Substitutions in a minibinder against phosphoglycolate phosphatase

The target was phosphoglycolate phosphatase from Silvanigrellales.

Target sequence: MNNLKQTILNKKAILWDFDGCLCDSERIHFLAYEKAFMQYNHILNEHEYYETFTHTGGGVSKEIEKYNIKCDPDLIRKEKAKYYWQLISDYQAKIYPEIPEILSILNKKGIINAIASNSPANEINLILSQHKSENLPIDMIVGLEQGMRKKPFPDLYNKAISQLGIEPSEALVIEDSERGLIAAHEAGCESVWVKTSLNIRFETKTSYISRLTHAEILSALK

Starting minibinder sequence: MIEKMIIFLKFFGFTEEEIEEIISEVKRRAPNEDTLADAFFDILAERASQNDGLDLFIFNDGR

Backbone model:
Amino acid sequence: MNNLKQTILNKKAILWDFDGCLCDSERIHFLAYEKAFMQYNHILNEHEYYETFTHTGGGVSKEIEKYNIKCDPDLIRKEKAKYYWQLISDYQAKIYPEIPEILSILNKKGIINAIASNSPANEINLILSQHKSENLPIDMIVGLEQGMRKKPFPDLYNKAISQLGIEPSEALVIEDSERGLIAAHEAGCESVWVKTSLNIRFETKTSYISRLTHAEILSALK
Amino acid sequence: MIEKMIIFLKFFGFTEEEIEEIISEVKRRAPNEDTLADAFFDILAERASQNDGLDLFIFNDGR
Repeated sequence: MNNLKQTILNKKAILWDFDGCLCDSERIHFLAYEKAFMQYNHILNEHEYYETFTHTGGGVSKEIEKYNIKCDPDLIRKEKAKYYWQLISDYQAKIYPEIPEILSILNKKGIINAIASNSPANEINLILSQHKSENLPIDMIVGLEQGMRKKPFPDLYNKAISQLGIEPSEALVIEDSERGLIAAHEAGCESVWVKTSLNIRFETKTSYISRLTHAEILSALK
Repeated sequence: MIEKMIIFLKFFGFTEEEIEEIISEVKRRAPNEDTLADAFFDILAERASQNDGLDLFIFNDGR
């Protein structure tokens, strides 16, 4: 705990994953996909979802192949986008309760809070607009753009580091997924693997400093 | 529902003229509340097929 605090306070920036890390949105993605696949008589298993779509990253194509589902993957993605938007429009995406205080402590100590996400920046900004009262000091958002490779490639973290004008060793990544931890490693950054109910049973061979709940991260900073 | 569609379109960078056009077409295709979302996303998918990149990210979420 004291070593973690000192490690964090020696950084110029914290590079945050968004989905399943700052925001409890991986559950929302699951619910949207569950409804989309149900229209094709396929019941999406929640445990398998987090493994297939988040941890390993095969996603829609791998699910269709595994179960020999007769559907167009683009149509599944269209239906998912509709259900996802309906859930977001009904304010179902929540910021993890410890996050506002964590960001505030870091901001007061002059440490930059940046987001680097496979989600587009427009989507992230839409969700954040629903949480203005929580006062989330976020200094930069790097979302997926044309010409960038998704995590586990380091592109998103490399762009954040470049835009901040810092060295990789001056950043700490906080991630919820193996893909994200690999991306951080390839970018040359140390990482914390945040522990949630959605990823608790998963393991990785990828390097990380500590695996901590949001509450443990907050406790380390106080 | 329509207000939420307008908010979505604004965050995705559509101009006021594009928003008016899209919302008008949504109302034309879907005269009742239960079908508004279907019409909206059909229209967005059609526009995505005409425009490289940006609208595909709406439908390709990295999963």

Structures and outcomes alike were computed rather than measured, with each effect read from a comparison of predicted interfaces.

1. The first mutant carried F59V, in the binder's fourth helix, and its computed binding went down sharply from that of the starting design. Phe59 had rested against Lys78 and Ala81 on a target helix. With valine there, the binder could no longer be placed on the target with confidence, so there were no new contacts to read. Valine is also hydrophobic, but it is shorter and less at home in a helix, and either difference could have mattered. The starting design remained the current lead.

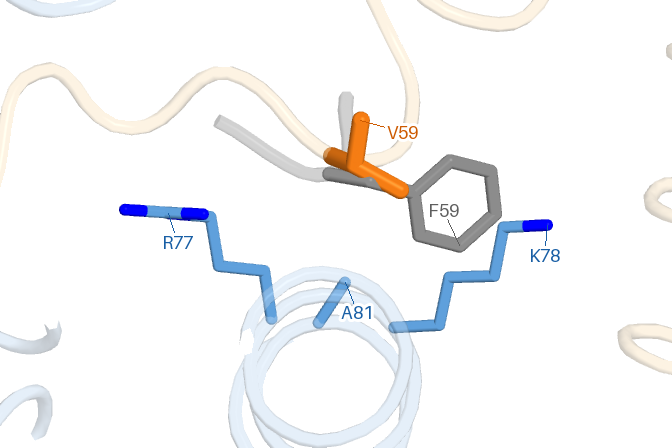
F59V is shown with the old side chain in gray, the new one in orange, and target residues Arg77, Lys78 and Ala81 in blue. Only one of the repeated predictions is pictured each time, with dashes for its possible hydrogen bonds; a bond that most other predictions lack is treated as absent in the text.

2. Next came M5V, in the first helix, and again computed binding fell a long way. The binder's Met5 had lain against the target's Trp85, as had its Met1, Phe8, Phe40 and Phe41. The mutant had no reliable predicted pose. Methionine is long and flexible enough to mould itself to a flat aromatic ring, so a plausible reading was that the stubbier valine left a gap in the hydrophobic cluster around the tryptophan.

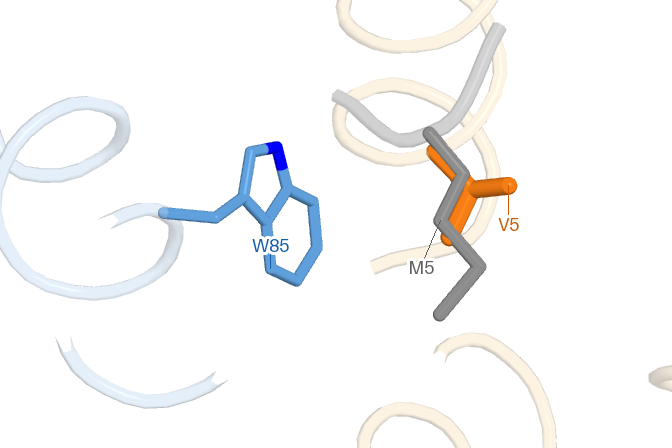
M5V is superimposed on the earlier design's pose, beside target Trp85.

3. With F12L, farther along the first helix, computed binding went down. Phe12 had packed against the target's Asn122 and Glu123. Both are polar, but their side chains have carbon stretches and flat ends on which a ring can lie. Leucine kept the hydrophobic character without the broad face, which may have been the loss, although the mutant's position on the target was too uncertain to tell.

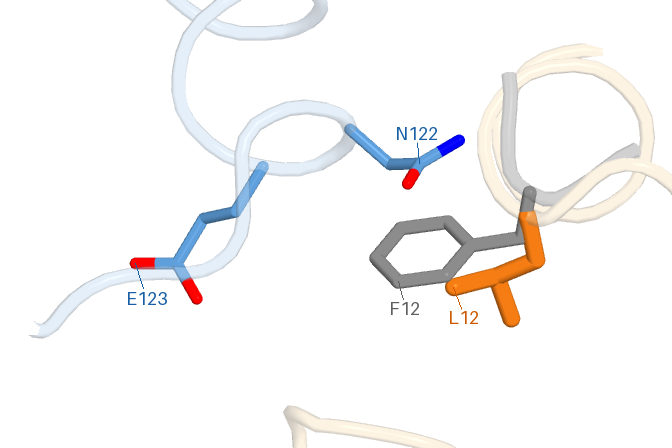
F12L is laid over the earlier design's pose, with target Asn122 and Glu123.

4. F12I put isoleucine at the same position, and it too lowered computed binding. Once more no dependable pose emerged, leaving the fate of the contacts with target Asn122 and Glu123 unknown. Two differently branched aliphatic residues had now fallen short of phenylalanine, which suggested that this site needed the size or flatness of the ring as well as its hydrophobicity. Phe12 stayed.

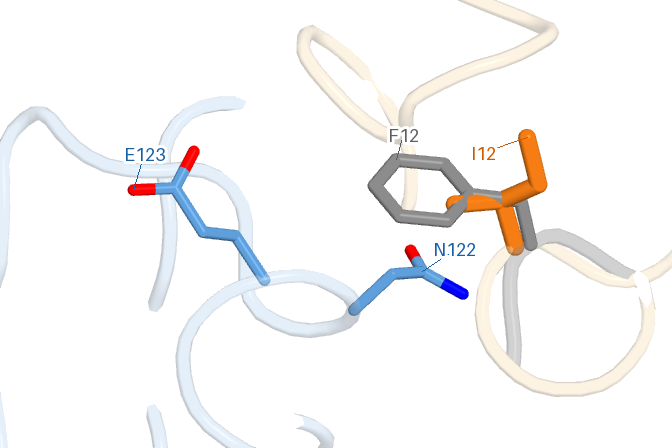
F12I is overlaid on the earlier design's pose, near target Asn122 and Glu123.

5. The substitution D55Y, in the fourth helix, sent computed binding steeply down. The binder's Asp55 had made no consistent contact with the target, and the mutant could not be positioned with any certainty, so the contacts did not explain this result. It did show that a residue without a partner on the target was not necessarily free to change.

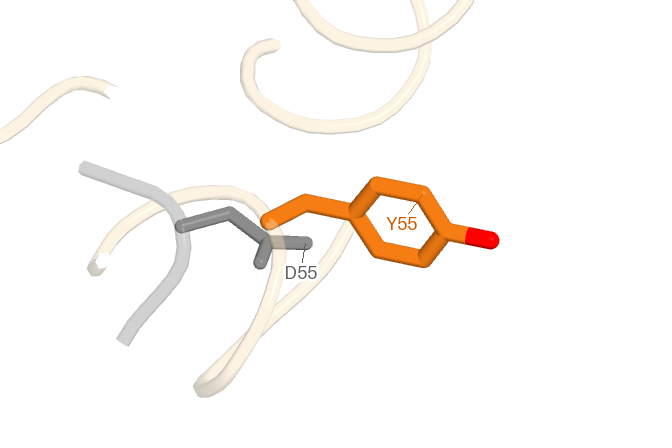
D55Y is shown with no target residue near enough to be drawn.

6. Back in the first helix, K4R brought computed binding down. Lys4 had formed a salt bridge with the target's Asp90, leaned on its Ser89 and made a hydrogen bond to the backbone of that serine. Arginine preserved the salt bridge and the packing but lost the hydrogen bond. Positive charge alone was apparently not enough, perhaps because the compact tip of lysine fitted this spot better than the wide guanidinium group. The starting design was still the current lead.

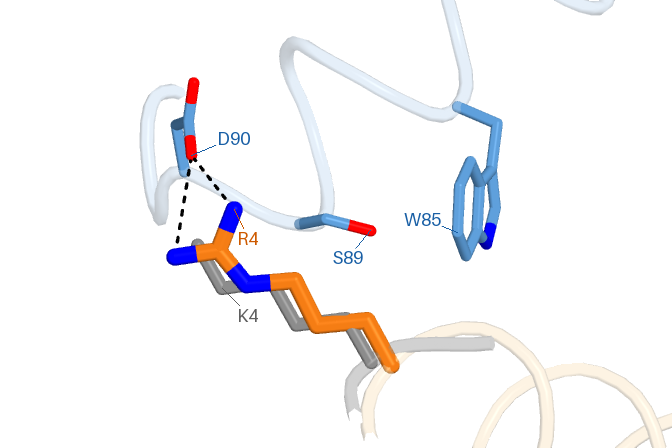
K4R appears with target residues Trp85, Ser89 and Asp90.

7. The next mutant carried F41I, in the third helix, and computed binding went up. Phe41 had touched the target's Ala81, Lys82 and Trp85. Ile41 kept Lys82, gave up the other two and picked up Lys78, which in turn lost its contact with the binder's Ala45. The long carbon stems of lysines make good partners for an aliphatic side chain, and isoleucine may have sat against them more comfortably than the bulkier ring could. The contacts alone did not settle the reason. This mutant became the current lead, and F41I was carried forward.

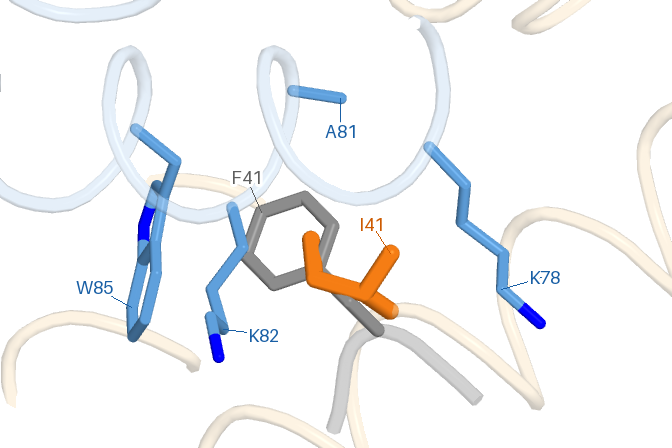
F41I is shown among target residues Lys78, Ala81, Lys82 and Trp85.

8. On that new background, F11A in the first helix left computed binding about where it was. Phe11 had spread across the target's Asn125, Leu126 and Ser129, with a hydrogen bond from its backbone to Asn122. Alanine retained only the contact with Leu126, and elsewhere the binder's Asp38 came close to the target's Glu79, another negative charge. Since removing the whole ring cost so little, its contacts probably contributed less than their extent suggested. The current lead kept Phe11.

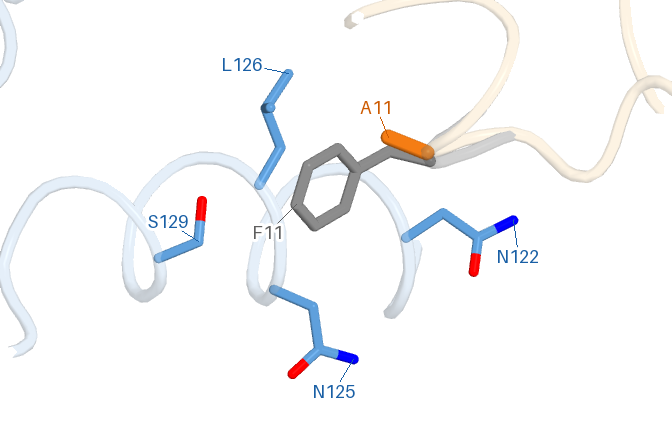
F11A is drawn with target Asn122, Asn125, Leu126 and Ser129.

9. Computed binding also held steady with F11H. Like alanine, histidine touched only Leu126 among the target residues that Phe11 had reached. The binder's Asp38 again approached target Glu79, while its Ile58 gained a contact with target Trp85. A polar ring had served about as well as a methyl group or a phenyl ring, further evidence that this position depended little on a large hydrophobic surface. The substitution was not kept.

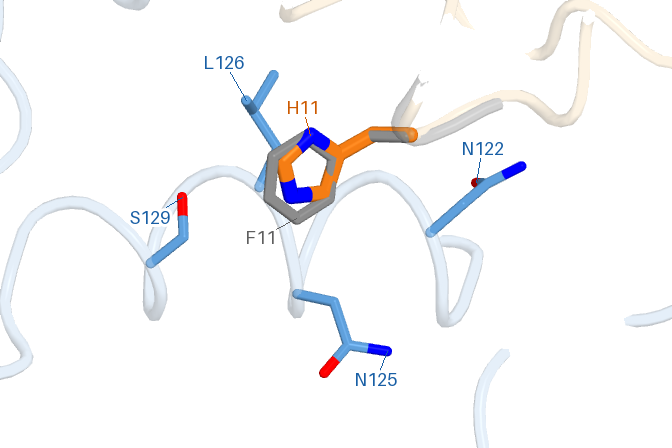
F11H is seen alongside target Asn122, Asn125, Leu126 and Ser129.

10. I7E, also in the first helix, made no appreciable difference to computed binding. Ile7 had only grazed the target's Leu126, and glutamate found no lasting partner. Elsewhere, the binder's Asp61 gained a salt bridge with target Arg77 and exchanged its packing on target Tyr33 for a backbone hydrogen bond. The binder's Phe12 and Phe59 lost touch with target Glu123 and Lys78, respectively. Position 7 seemed peripheral enough to accept a charge, and the distant gains and losses may have cancelled. The current lead was unchanged.

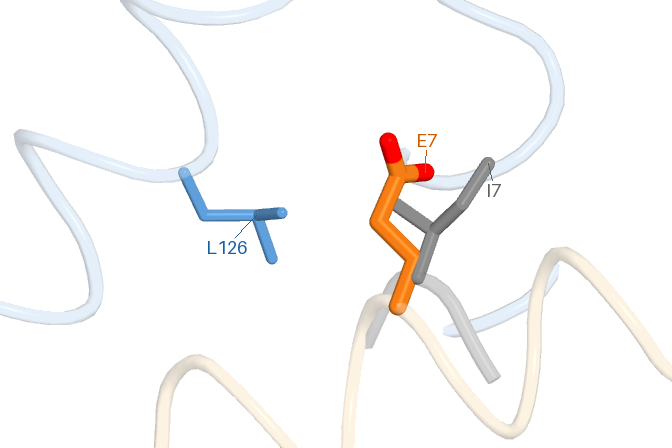
I7E is shown with target Leu126.

11. With K4Y, computed binding dropped far below that of the current lead. There, Lys4 had packed against the target's Ser89 and paired with its Asp90. Tyrosine still met Ser89 and also reached target Trp85, but it could not form the salt bridge. Arginine had kept the charge and suffered a smaller setback, albeit on the earlier background. Together the two mutants suggested that both the charge and the shape of lysine counted, and that extra aromatic packing could not replace them.

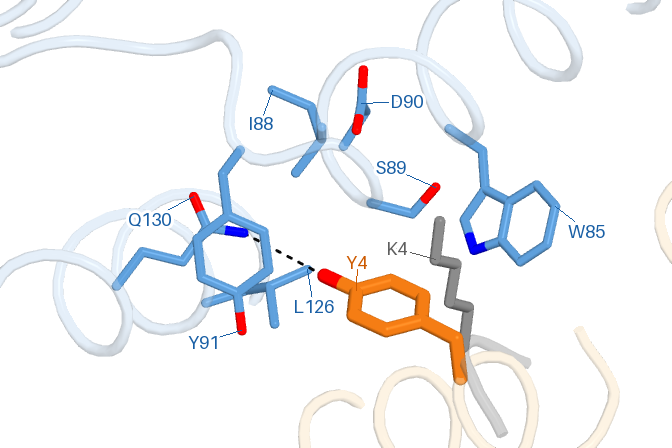
K4Y is drawn with nearby target residues, including Trp85, Ile88, Ser89 and Asp90.

12. F11V returned to position 11, and computed binding went down. Valine gave up the contacts with the target's Asn122, Asn125 and Ser129 and kept Leu126. Alanine and histidine had done the same without penalty, so those losses did not account for the decline. One possibility was that valine, which branches right beside the backbone, strained the first helix in a way that the others did not.

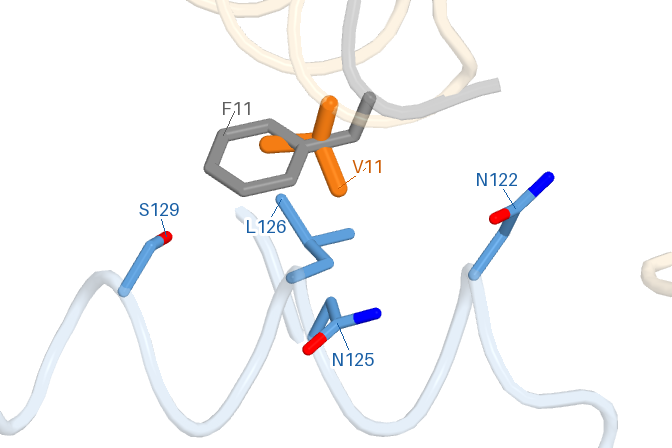
F11V appears beside target Asn122, Asn125, Leu126 and Ser129.

13. A turn earlier in that helix, F8N produced a large fall in computed binding. Phe8 had lain against the target's Trp85. Asparagine still touched that tryptophan, made a hydrogen bond to it and reached target Leu126, but the whole binder shifted. Its Phe12, Ile58 and Phe59 came away from target Glu123, Ala81 and Lys78, respectively. Its Asp38 settled against target Lys82 and near the like-charged Glu79, and its Asp52 met target Gln146. The likely lesson was that a new hydrogen bond could not make up for an aromatic ring that helped to seat the binder.

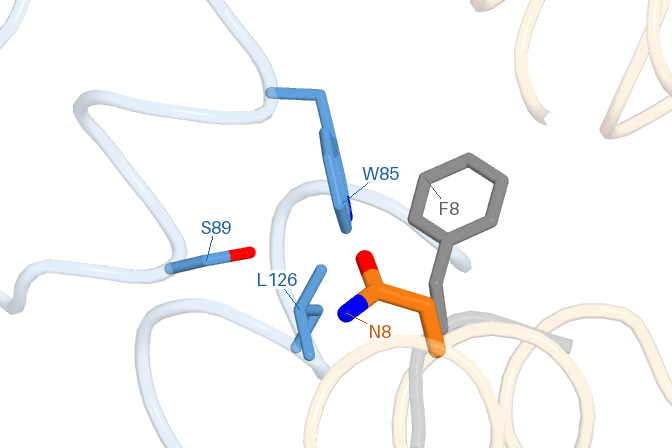
F8N is shown with target Trp85, Ser89 and Leu126.

14. For F11Y, computed binding was essentially unchanged. Tyrosine preserved the ring's packing on the target's Asn125, Leu126 and Ser129 and added a hydrogen bond to Ser129, while the backbone bond to Asn122 disappeared. A hydrogen bond often gains little when its partners could bond to water instead, and that may have applied here. Of the residues tried at position 11, only the one branched at its beta carbon had made a difference. Phe11 remained in the current lead.

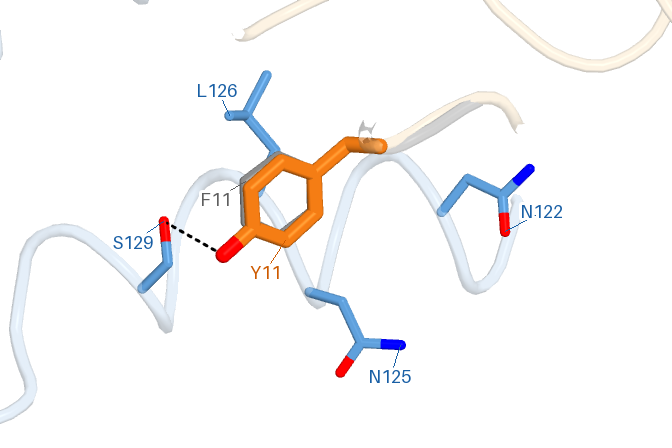
F11Y is pictured with target Asn122, Asn125, Leu126 and Ser129.

15. In the third helix, A37Y drove computed binding down by a wide margin. Ala37 had sat against the target's Lys82, and the tyrosine mutant yielded no trustworthy arrangement of the two proteins. An alanine that touches its partner often marks a place where the chains approach closely. The much larger tyrosine probably found no room, though no clash could be confirmed without a pose.

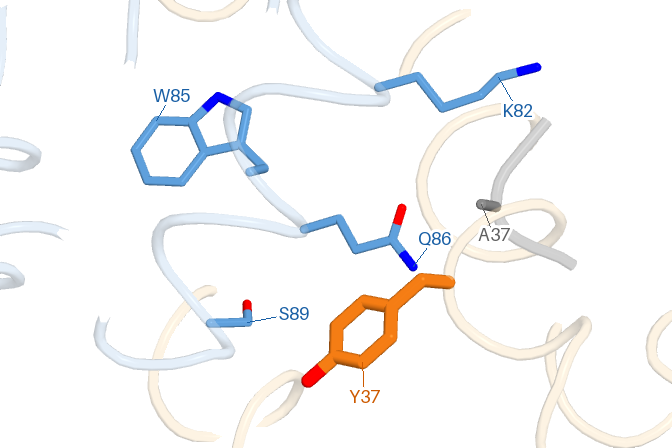
A37Y is drawn with target Lys82, Trp85, Gln86 and Ser89.

16. In the fourth helix, L56Y sent computed binding up by a wide margin. Leu56 had merely brushed the target's Gln146. Tyrosine lay against Pro120, Leu144 and Glu145 in the target's loops and made hydrogen bonds to the backbone of Glu145 and Gln146. It seemed to suit this patch by offering both a ring for the nonpolar side chains and a hydroxyl for the exposed backbone. Elsewhere, the binder's Phe57 gained target Trp85, and its Ala45 regained target Lys78. Against that, its Phe59 left target Ala81, its Asp61 lost a hydrogen bond to target Tyr33 and a salt bridge with target Lys80, and its Asp38 drew near target Glu79. The gain may therefore have reflected this rearrangement as well as the tyrosine's own contacts. The mutant became the current lead.

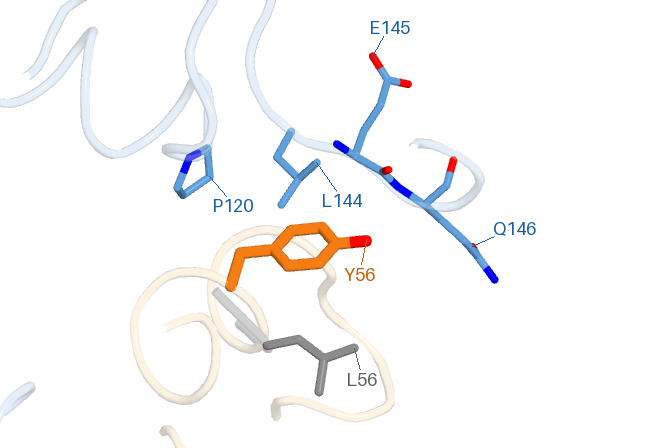
L56Y is shown with target Pro120, Leu144, Glu145 and Gln146.

The best design overall thus combined F41I and L56Y. Its computed binding stood far above that of the starting design, and its interface was predicted with confidence.

Final sequence: MIEKMIIFLKFFGFTEEEIEEIISEVKRRAPNEDTLADAFIDILAERASQNDGLDYFIFNDGR

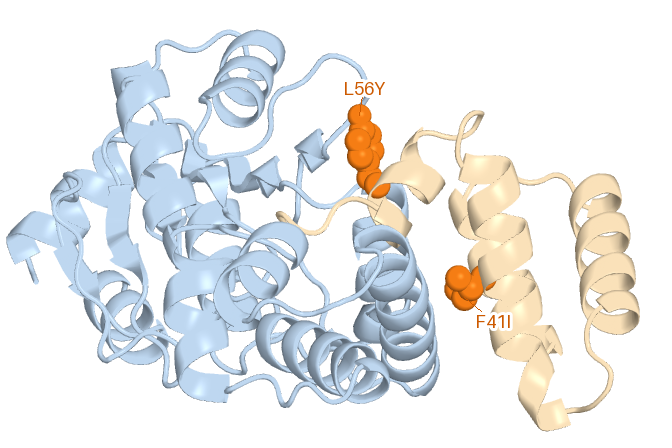
The whole final complex is shown with the target in pale blue, the binder in pale orange, and the substituted side chains Ile41 and Tyr56 as orange spheres.

So what did this target want from a binder? The predictions favored a hydrophobic cluster around its Trp85, supplied in the final design by the binder's Met1, Met5, Phe8, Phe40 and Phe57, with evidence for a long side chain at position 5 and a nonpolar ring at 8. They favored lysine at binder position 4, beside target Ser89 and Asp90, although the salt bridge was absent from the final complex. Phenylalanine was preferred at position 12, against target Asn122 and Glu123. Along the target helix bearing Lys78 and Lys82, the preferred binder residues were a small alanine at 37, an aliphatic isoleucine at 41 and phenylalanine at 59. The largest predicted gain came with tyrosine at 56, which brought both packing and hydrogen bonds to the target's loops.

Binder position 7 tolerated glutamate, and position 11 tolerated alanine, histidine and tyrosine, all without benefit. The predictions argued against valine at 5, 11 or 59, leucine or isoleucine at 12, a small polar residue at 8, and arginine or tyrosine at 4. They also disfavored tyrosine at 37, where space was probably short, and at 55, where the contacts gave no warning.